Designing a nanobody against ribosomal protein uL22

A phenylalanine on a helix stands out among the charged residues of this site on the large ribosomal subunit protein uL22 from Deinococcus radiodurans. Structures and outcomes here are computed rather than measured, with each substitution judged by how a structure predictor rates the interface.

Target sequence: MTAPEQTFRNKKQRKQQVKLRKPGFAVAKYVRMSPRKVRLVVDVIRGKSVQDAEDLLRFIPRSASEPVAKVLNSAKANALHNDEMLEDRLFVKEAYVDAGPTLKRLIPRARGSANIIKKRTSHITIIVAEKGNK

Starting nanobody (VHH): EVQLVESGGGVVQPGGSLRLSCAASGFTYDDYDDYWYRQAAGIERELIAYIFSNGFTLYVDSVKGRFTISRDNSENTMYLQMNSLRAEDTGLYYCARRVTIRDSSGRIDGFDGHWGQGTLVTVSS

A model of the two together, with the target as the first chain:
């Protein structure tokens, strides 16, 4: 029948590989903001050092800067808990926005009718990496 | 190697104008942004003007309408035109360039950044 030790090894190996491949990863799910609006801000910080991205997010006068900054800060904190990562070498390696579910709201109107308003949501992913040695 | 050299700082009366220059040399990359910081005594550096690789510009509110960042790619030089100067604009002004480094497939693989040594602007009567 099944080989329990093999099952354990595969599960441990997958967890170790995921941990080793995503040292500075953070996601905010179900952000109540359209993906297009969030992407405008995310695109600005992609490829920047974490320090520069933080500066740009404070500088950009858009509402999407706040949730993006929170995700960046979380990814930075996750990266720093690895003893081998140096803050001044961190950069935004990946940053992207996926569409979340569209929430539908009914707005009652006079005369017994209702309108449907669609509220878009976003999932924001930021991956921070340390720039290569040398 | 990239080097940045600022010039154009000096002493000017309130309401006056200055034009700062930042000459870049040793540059071999296409994907870069340029910007200016300033630092007054006892205050953290403040990002004041930014120009993206596509030419779009951003300014901090305190300098909007008074300062203009620009770039002359043929001379590899960036400028900060400062008009209607105020005493609170006094400080050390740094230019900076940030490069996005990409691998052969175009994926982001790092960054590089360089700062000038700064040029002093003093606004006093």
């Amino acid at each position: 029948m099944t080989a329990p030790e093999q099952t354990f090894r595969n599960k441990k190996q997958r967890k170790q590989q995921v941990k080793l491949r995503k040292p500075g990863f953070a996601v905010a799910k179900y952000v109540r903001m359209s993906p297009r609006k969030v992407r405008l801000v995310v695109d600005v910080i992609r490829g920047k050092s974490v320090q520069d991205a933080e500066d740009l997010l404070r500088f950009i006068p858009r509402s999407a800067s706040e949730p993006v900054a929170k995700v960046l800060n979380s990814a930075k904190a996750n990266a720093l808990h690895n003893d081998e990562m140096l803050e001044d070498r961190l950069f935004v390696k990946e940053a992207y926005v996926d569409a979340g579910p569209t929430l539908k709201r009914l707005i009652p109107r006079a005369r017994g009718s209702a309108n449907i308003i669609k509220k878009r949501t976003s999932h924001i992913t930021i991956i921070v990496a340390e720039k290569g040695n040398k | 190697e990239v080097q940045l050299v600022e010039s154009g700082g000096g002493v000017v009366q309130p309401g006056g104008s200055l034009r700062l220059s930042c000459a870049a040399s040793g540059f071999t990359y296409d994907d870069y942004d340029d910007y200016w910081y300033r630092q007054a005594a006892g205050i953290e550096r403040e990002l004041i003007a930014y120009i993206f690789s596509n030419g779009f510009t951003l300014y901090v509110d305190s300098v909007k309408g008074r300062f203009t960042i620009s770039r002359d790619n043929s001379e590899n030089t960036m400028y900060l035109q400062m008009n209607s100067l105020r005493a609170e604009d006094t400080g050390l002004y740094y230019c900076a360039r940030r490069v996005t480094i990409r691998d052969s497939s175009g994926r982001i693989d790092g960054f590089d950044g360089h700062w000038g040594q700064g040029t002093l602007v003093t606004v006093s009567s």

Residues are numbered sequentially along each chain, not by an antibody scheme. In the starting model, the binder's L47, L58 and V60 gather around that phenylalanine, target F59, while binder Y50 and F52 rest against target L56 and V44, respectively. Binder D33 forms a salt bridge with target K48, binder Y35 and R98 engage target D52, and binder Y37 hydrogen-bonds to target D55. The CDR3 loop covers the area around target G47 and F91. This design is the first running best.

What does G110->I do in the binder's CDR3? It brings a large predicted loss. G110 only grazes target G47, F91 and K131, and with isoleucine the binder cannot be placed reliably. The loop may need glycine's small size or its backbone freedom.

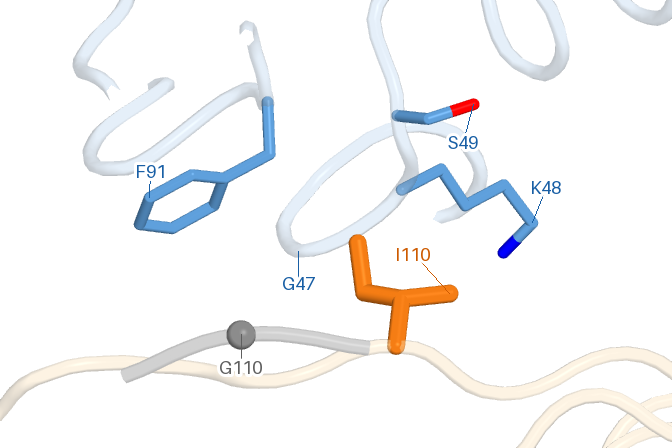
G110->I near target G47, K48, S49 and F91, with the old binder laid onto the new pose, the old residue gray, the new one orange and target residues blue. Dashes in these pictures mark polar contacts in a single prediction; a bond that most other predictions lack is treated as absent in the text.

How does threonine fare at the same position, in G110->T? It scores far below the running best and yields no dependable model of the complex. Threonine is smaller and more polar than isoleucine, but both branch next to the backbone, which may prevent a loop shape that glycine allows.

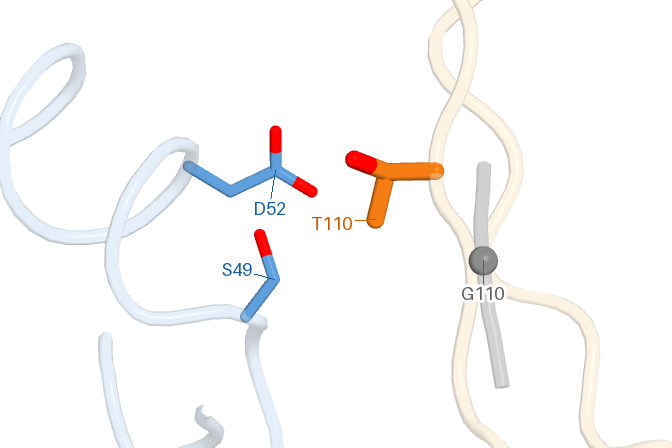
G110->T with target S49 and D52, the old binder overlaid on the new pose.

What follows from T100->N, also in CDR3? The substitution is predicted to be very harmful. Binder T100 makes only glancing contact with target G47, yet the asparagine variant has no trustworthy placement. So slight a contact does not explain the result.

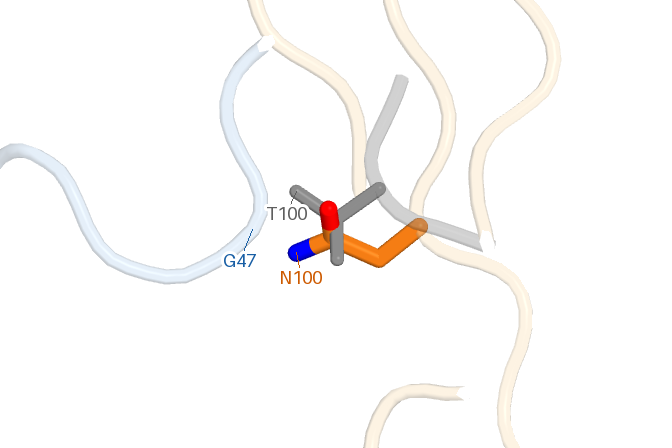
T100->N beside target G47.

How does the CDR3 pair T100->S/F111->E compare? It scores far below the running best. Serine removes a methyl group near target G47, and glutamate puts a charge where the binder's F111 ring lies against target S49, R89, F91 and K131. The new interface is uncertain, and the trial cannot separate the two substitutions.

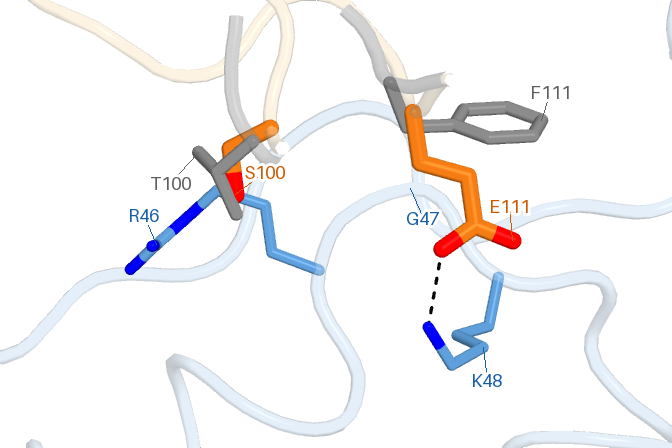
T100->S/F111->E with target R46, G47 and K48, the old binder overlaid on the new pose.

What is the effect of I108->E in the same loop? The result is a large predicted loss. Binder I108 nestles against target R46, G47 and F91, and its backbone hydrogen-bonds to target K93. Glutamate leaves no reliable arrangement, perhaps because partly burying a charge costs more than the nearby basic residues repay.

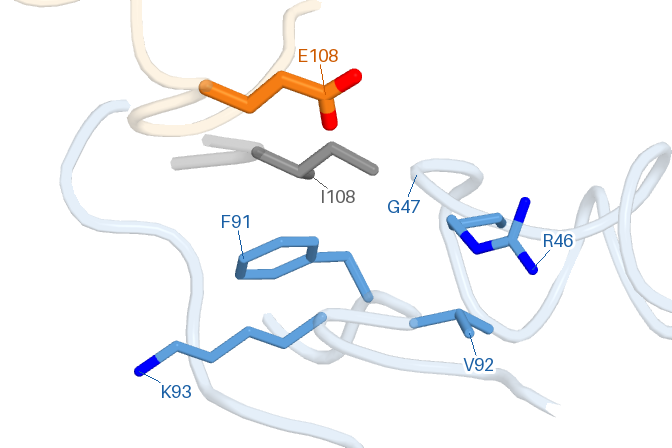
I108->E among target R46, G47, F91, V92 and K93.

What happens with R98->A, at the base of CDR3? The design scores far below the running best. Binder R98 lies against target D52 and forms a salt bridge with it. Alanine has neither the reach nor the charge to do so, which may be why the model finds no convincing fit.

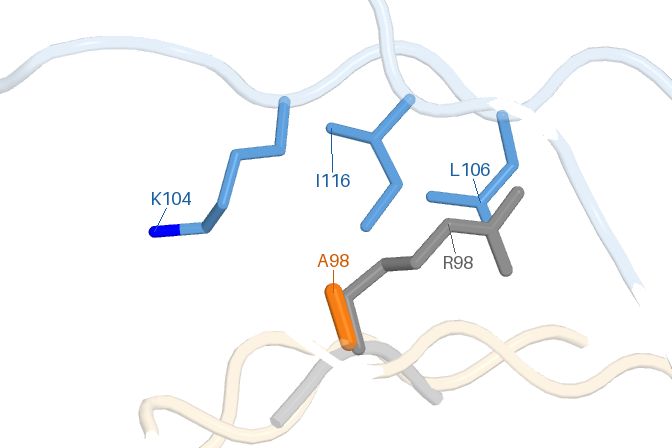
R98->A with target K104, L106 and I116, the old binder overlaid on the new pose.

How does T100->L/F111->Y fare? Together they are predicted to be very harmful. Leucine adds nonpolar bulk near target G47, and tyrosine adds a hydroxyl to the ring that meets target S49 and F91. The binder's position becomes uncertain, and either substitution could be responsible.

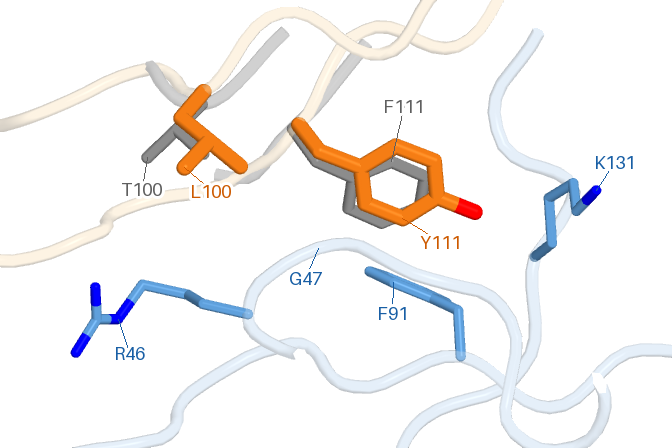
T100->L/F111->Y with target R46, G47, F91 and K131, the old binder overlaid on the new pose.

What comes of D33->Q/G110->W, spanning CDR1 and CDR3? A large predicted loss follows. Glutamine removes the charge that pairs with target K48, while tryptophan puts the largest side chain where there was none. No dependable complex emerges. The other glycine substitutions make tryptophan a suspect, but the cost of losing D33 is unknown.

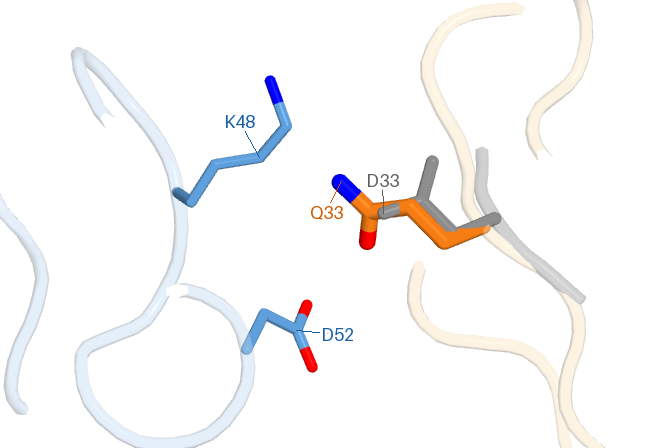
D33->Q with target K48 and D52, the old binder overlaid on the new pose.

What does F111->V do by itself? It scores far below the running best. Valine is still hydrophobic, but is probably too short to span target S49, R89, F91 and K131 as the ring does. The binder has no reliable placement, suggesting that this particular design depends on those contacts.

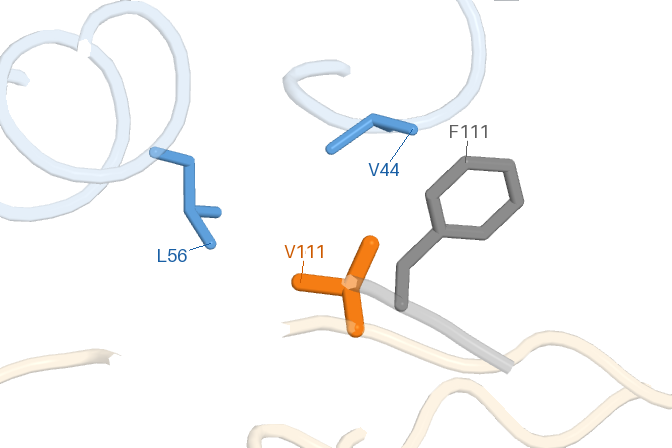
F111->V with target V44 and L56, the old binder overlaid on the new pose.

How does the charge reversal R98->D turn out? It too is a large predicted loss, with no credible docking. An acid replaces the binder's salt-bridge partner for target D52. Repulsion may contribute, though the alanine result suggests that losing arginine is enough.

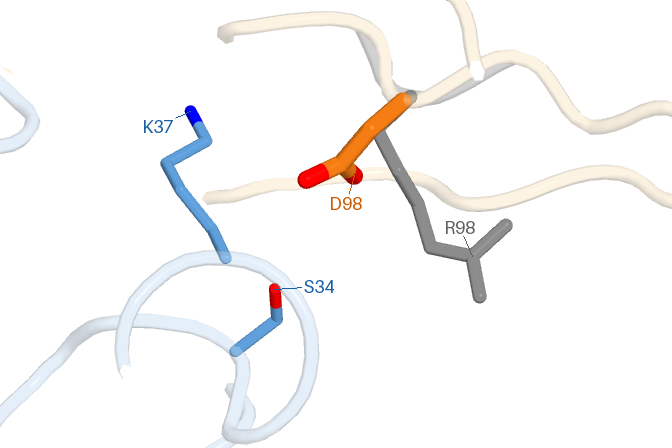
R98->D with target S34 and K37, the old binder overlaid on the new pose.

What about Y35->L/L58->I, in CDR1 and CDR2? The pair scores above the starting design and becomes the running best. Binder position 35 gives up its hydrogen bond to target D52 and keeps no steady target contact. Binder I58 retains target F59 and also reaches L56, while binder F52 gains contact with target K48 and L56. The nonpolar surfaces may be settling together more closely, but this trial alone cannot credit either substitution.

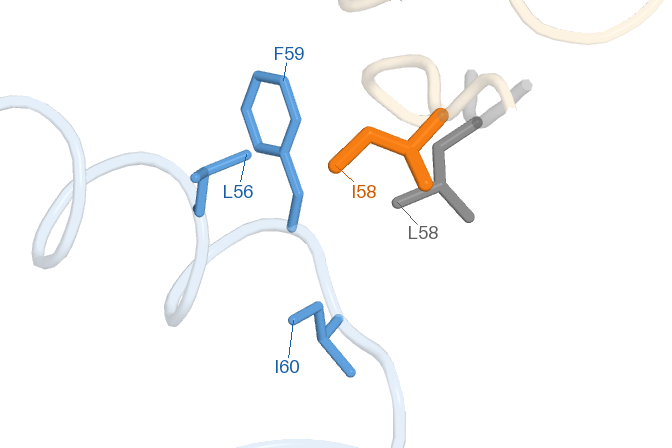
L58->I beside target L56, F59 and I60.

With that pair carried forward, what does F111->Y do? It is predicted to be harmful. Tyrosine stays against target S49 and F91 but loses R89 and K131. Binder I58 picks up target I60, yet the backbone hydrogen bond from binder I108 to target K93 disappears. Making room for the hydroxyl may shift CDR3.

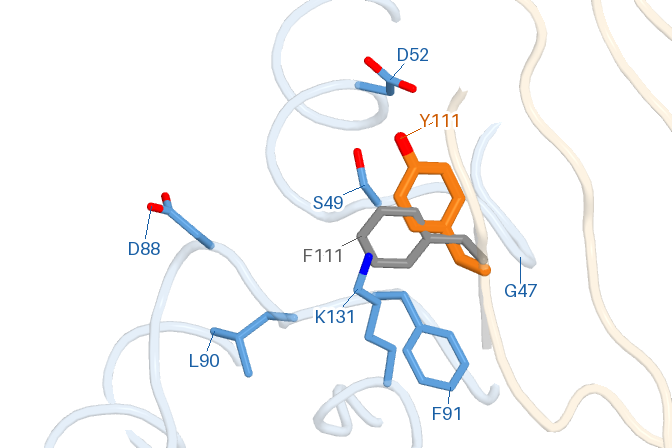
F111->Y amid target residues including S49, F91 and K131.

Where does T100->Y land? It scores below the running best. The new ring leans on target K48, and binder D109 gains a backbone-to-backbone hydrogen bond with target G132. However, binder I108 loses target R46 and its bond to K93, and binder F111 loses target R89. The added contacts seem to come at the expense of the loop's existing fit.

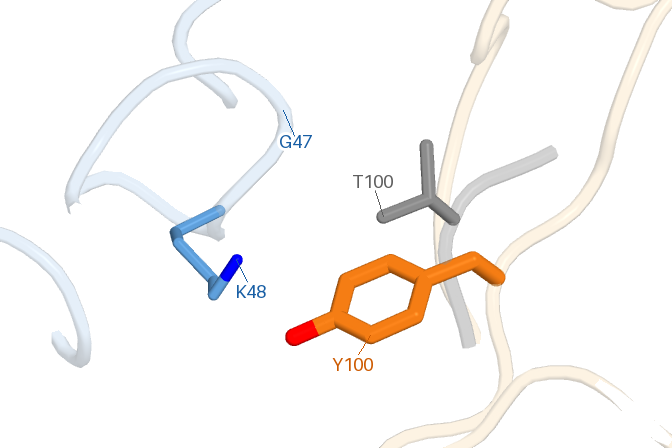
T100->Y beside target G47 and K48.

How does R98->N/F111->V compare? The predicted loss is large. Neutral asparagine cannot form the salt bridge to target D52, valine offers less surface toward target F91, and the complex cannot be modelled with confidence. The result agrees with the other replacements of binder R98, though it isolates neither substitution.

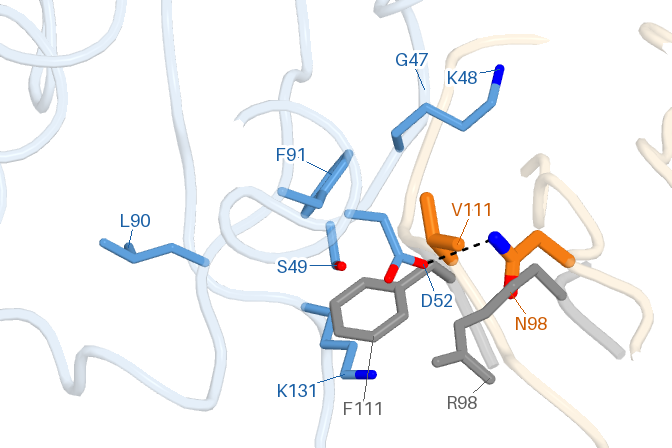
R98->N/F111->V amid target residues including S49, D52, F91 and K131.

What is the effect of T100->Q? It is predicted to be harmless, scoring about level with the running best, and is not carried forward. Glutamine rests against target G47 and hydrogen-bonds to the backbone of target R46. That bond may only repay the cost of ordering a flexible side chain and stripping away its water.

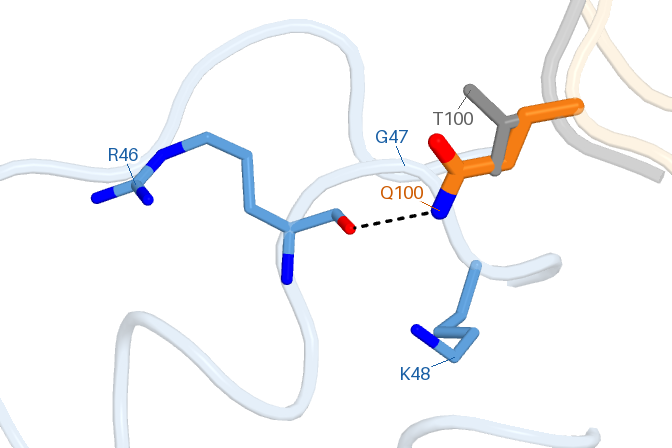
T100->Q beside target R46, G47 and K48.

What happens when I58->L restores the original CDR2 residue? There is a slight predicted gain, and this becomes the running best. Leucine keeps target F59 and gives up target L56, so the contacts do not explain the improvement. The design now differs from the start only by Y35->L, which isolates that substitution as the source of the earlier gain. Its benefit is presumably indirect, perhaps through room left for neighboring side chains.

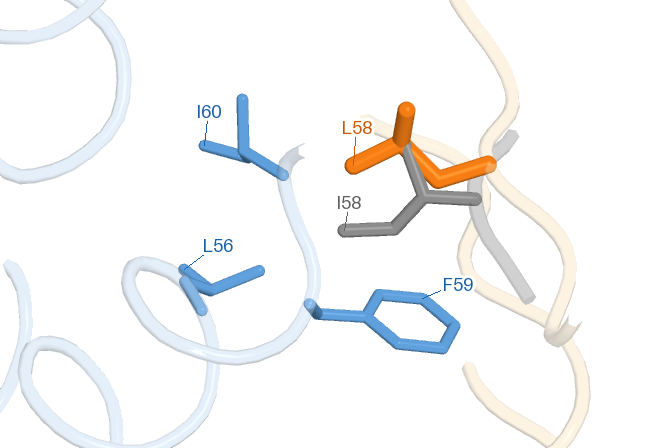
I58->L beside target L56, F59 and I60.

How does F111->V fare in this background? It scores above the running best and is kept. Valine touches only target S49, letting go of R89, F91 and K131. Elsewhere, binder Y37 gains a hydrogen bond to target D52 and binder Y50 meets target K48, while binder R98 loses its close packing against D52 but keeps the salt bridge. The same substitution is very harmful in the starting design, and the only difference is binder position 35. One reading is that removing both rings lets the binder settle differently, with Y37 taking over the partner that Y35 once held.

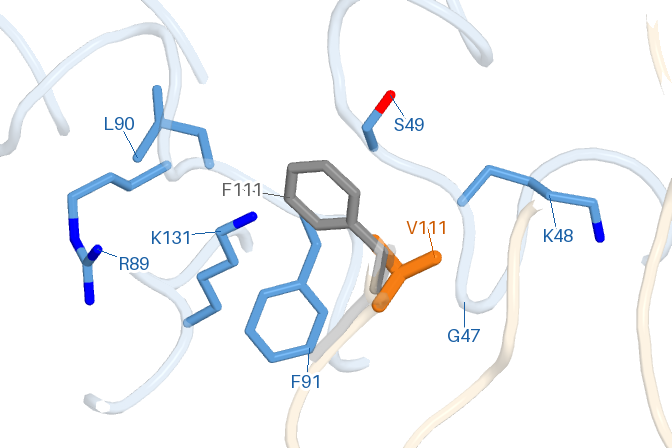
F111->V amid target residues including S49, R89, F91 and K131.

The overall best design carries Y35->L/F111->V. It scores far above the start, and its interface is predicted with moderate confidence.

Final nanobody: EVQLVESGGGVVQPGGSLRLSCAASGFTYDDYDDLWYRQAAGIERELIAYIFSNGFTLYVDSVKGRFTISRDNSENTMYLQMNSLRAEDTGLYYCARRVTIRDSSGRIDGVDGHWGQGTLVTVSS

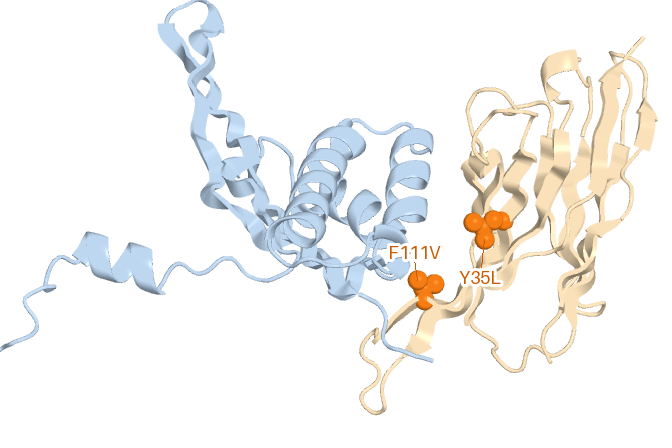
The whole final complex, with the target pale blue, the binder pale orange and the side chains changed by Y35->L/F111->V as orange spheres.

The predictions favor a binder that covers the target's helical patch with nonpolar and aromatic side chains: L47, L58 and V60 around target F59, and Y50 and F52 across target K48 and L56, with F52 also reaching V44. Complementary polar groups flank that patch. Binder R98 and Y37 engage target D52, and binder D33 and D109 form salt bridges with target K48 and K93, respectively. Of these polar residues, only R98 is tested alone, and every replacement is predicted to be very harmful.

In CDR3, the predictions also favor hydrophobic I108 against target R46, G47 and F91, its backbone bonded to target K93, and glycine at binder position 110. They disfavor an acid at 108, branched residues at 110, tyrosine at 111, and asparagine or tyrosine at 100, where threonine serves and glutamine is tolerated in the background tried. They prefer leucine to tyrosine at binder position 35, and favor valine at 111 only with that leucine in place and R98 retained.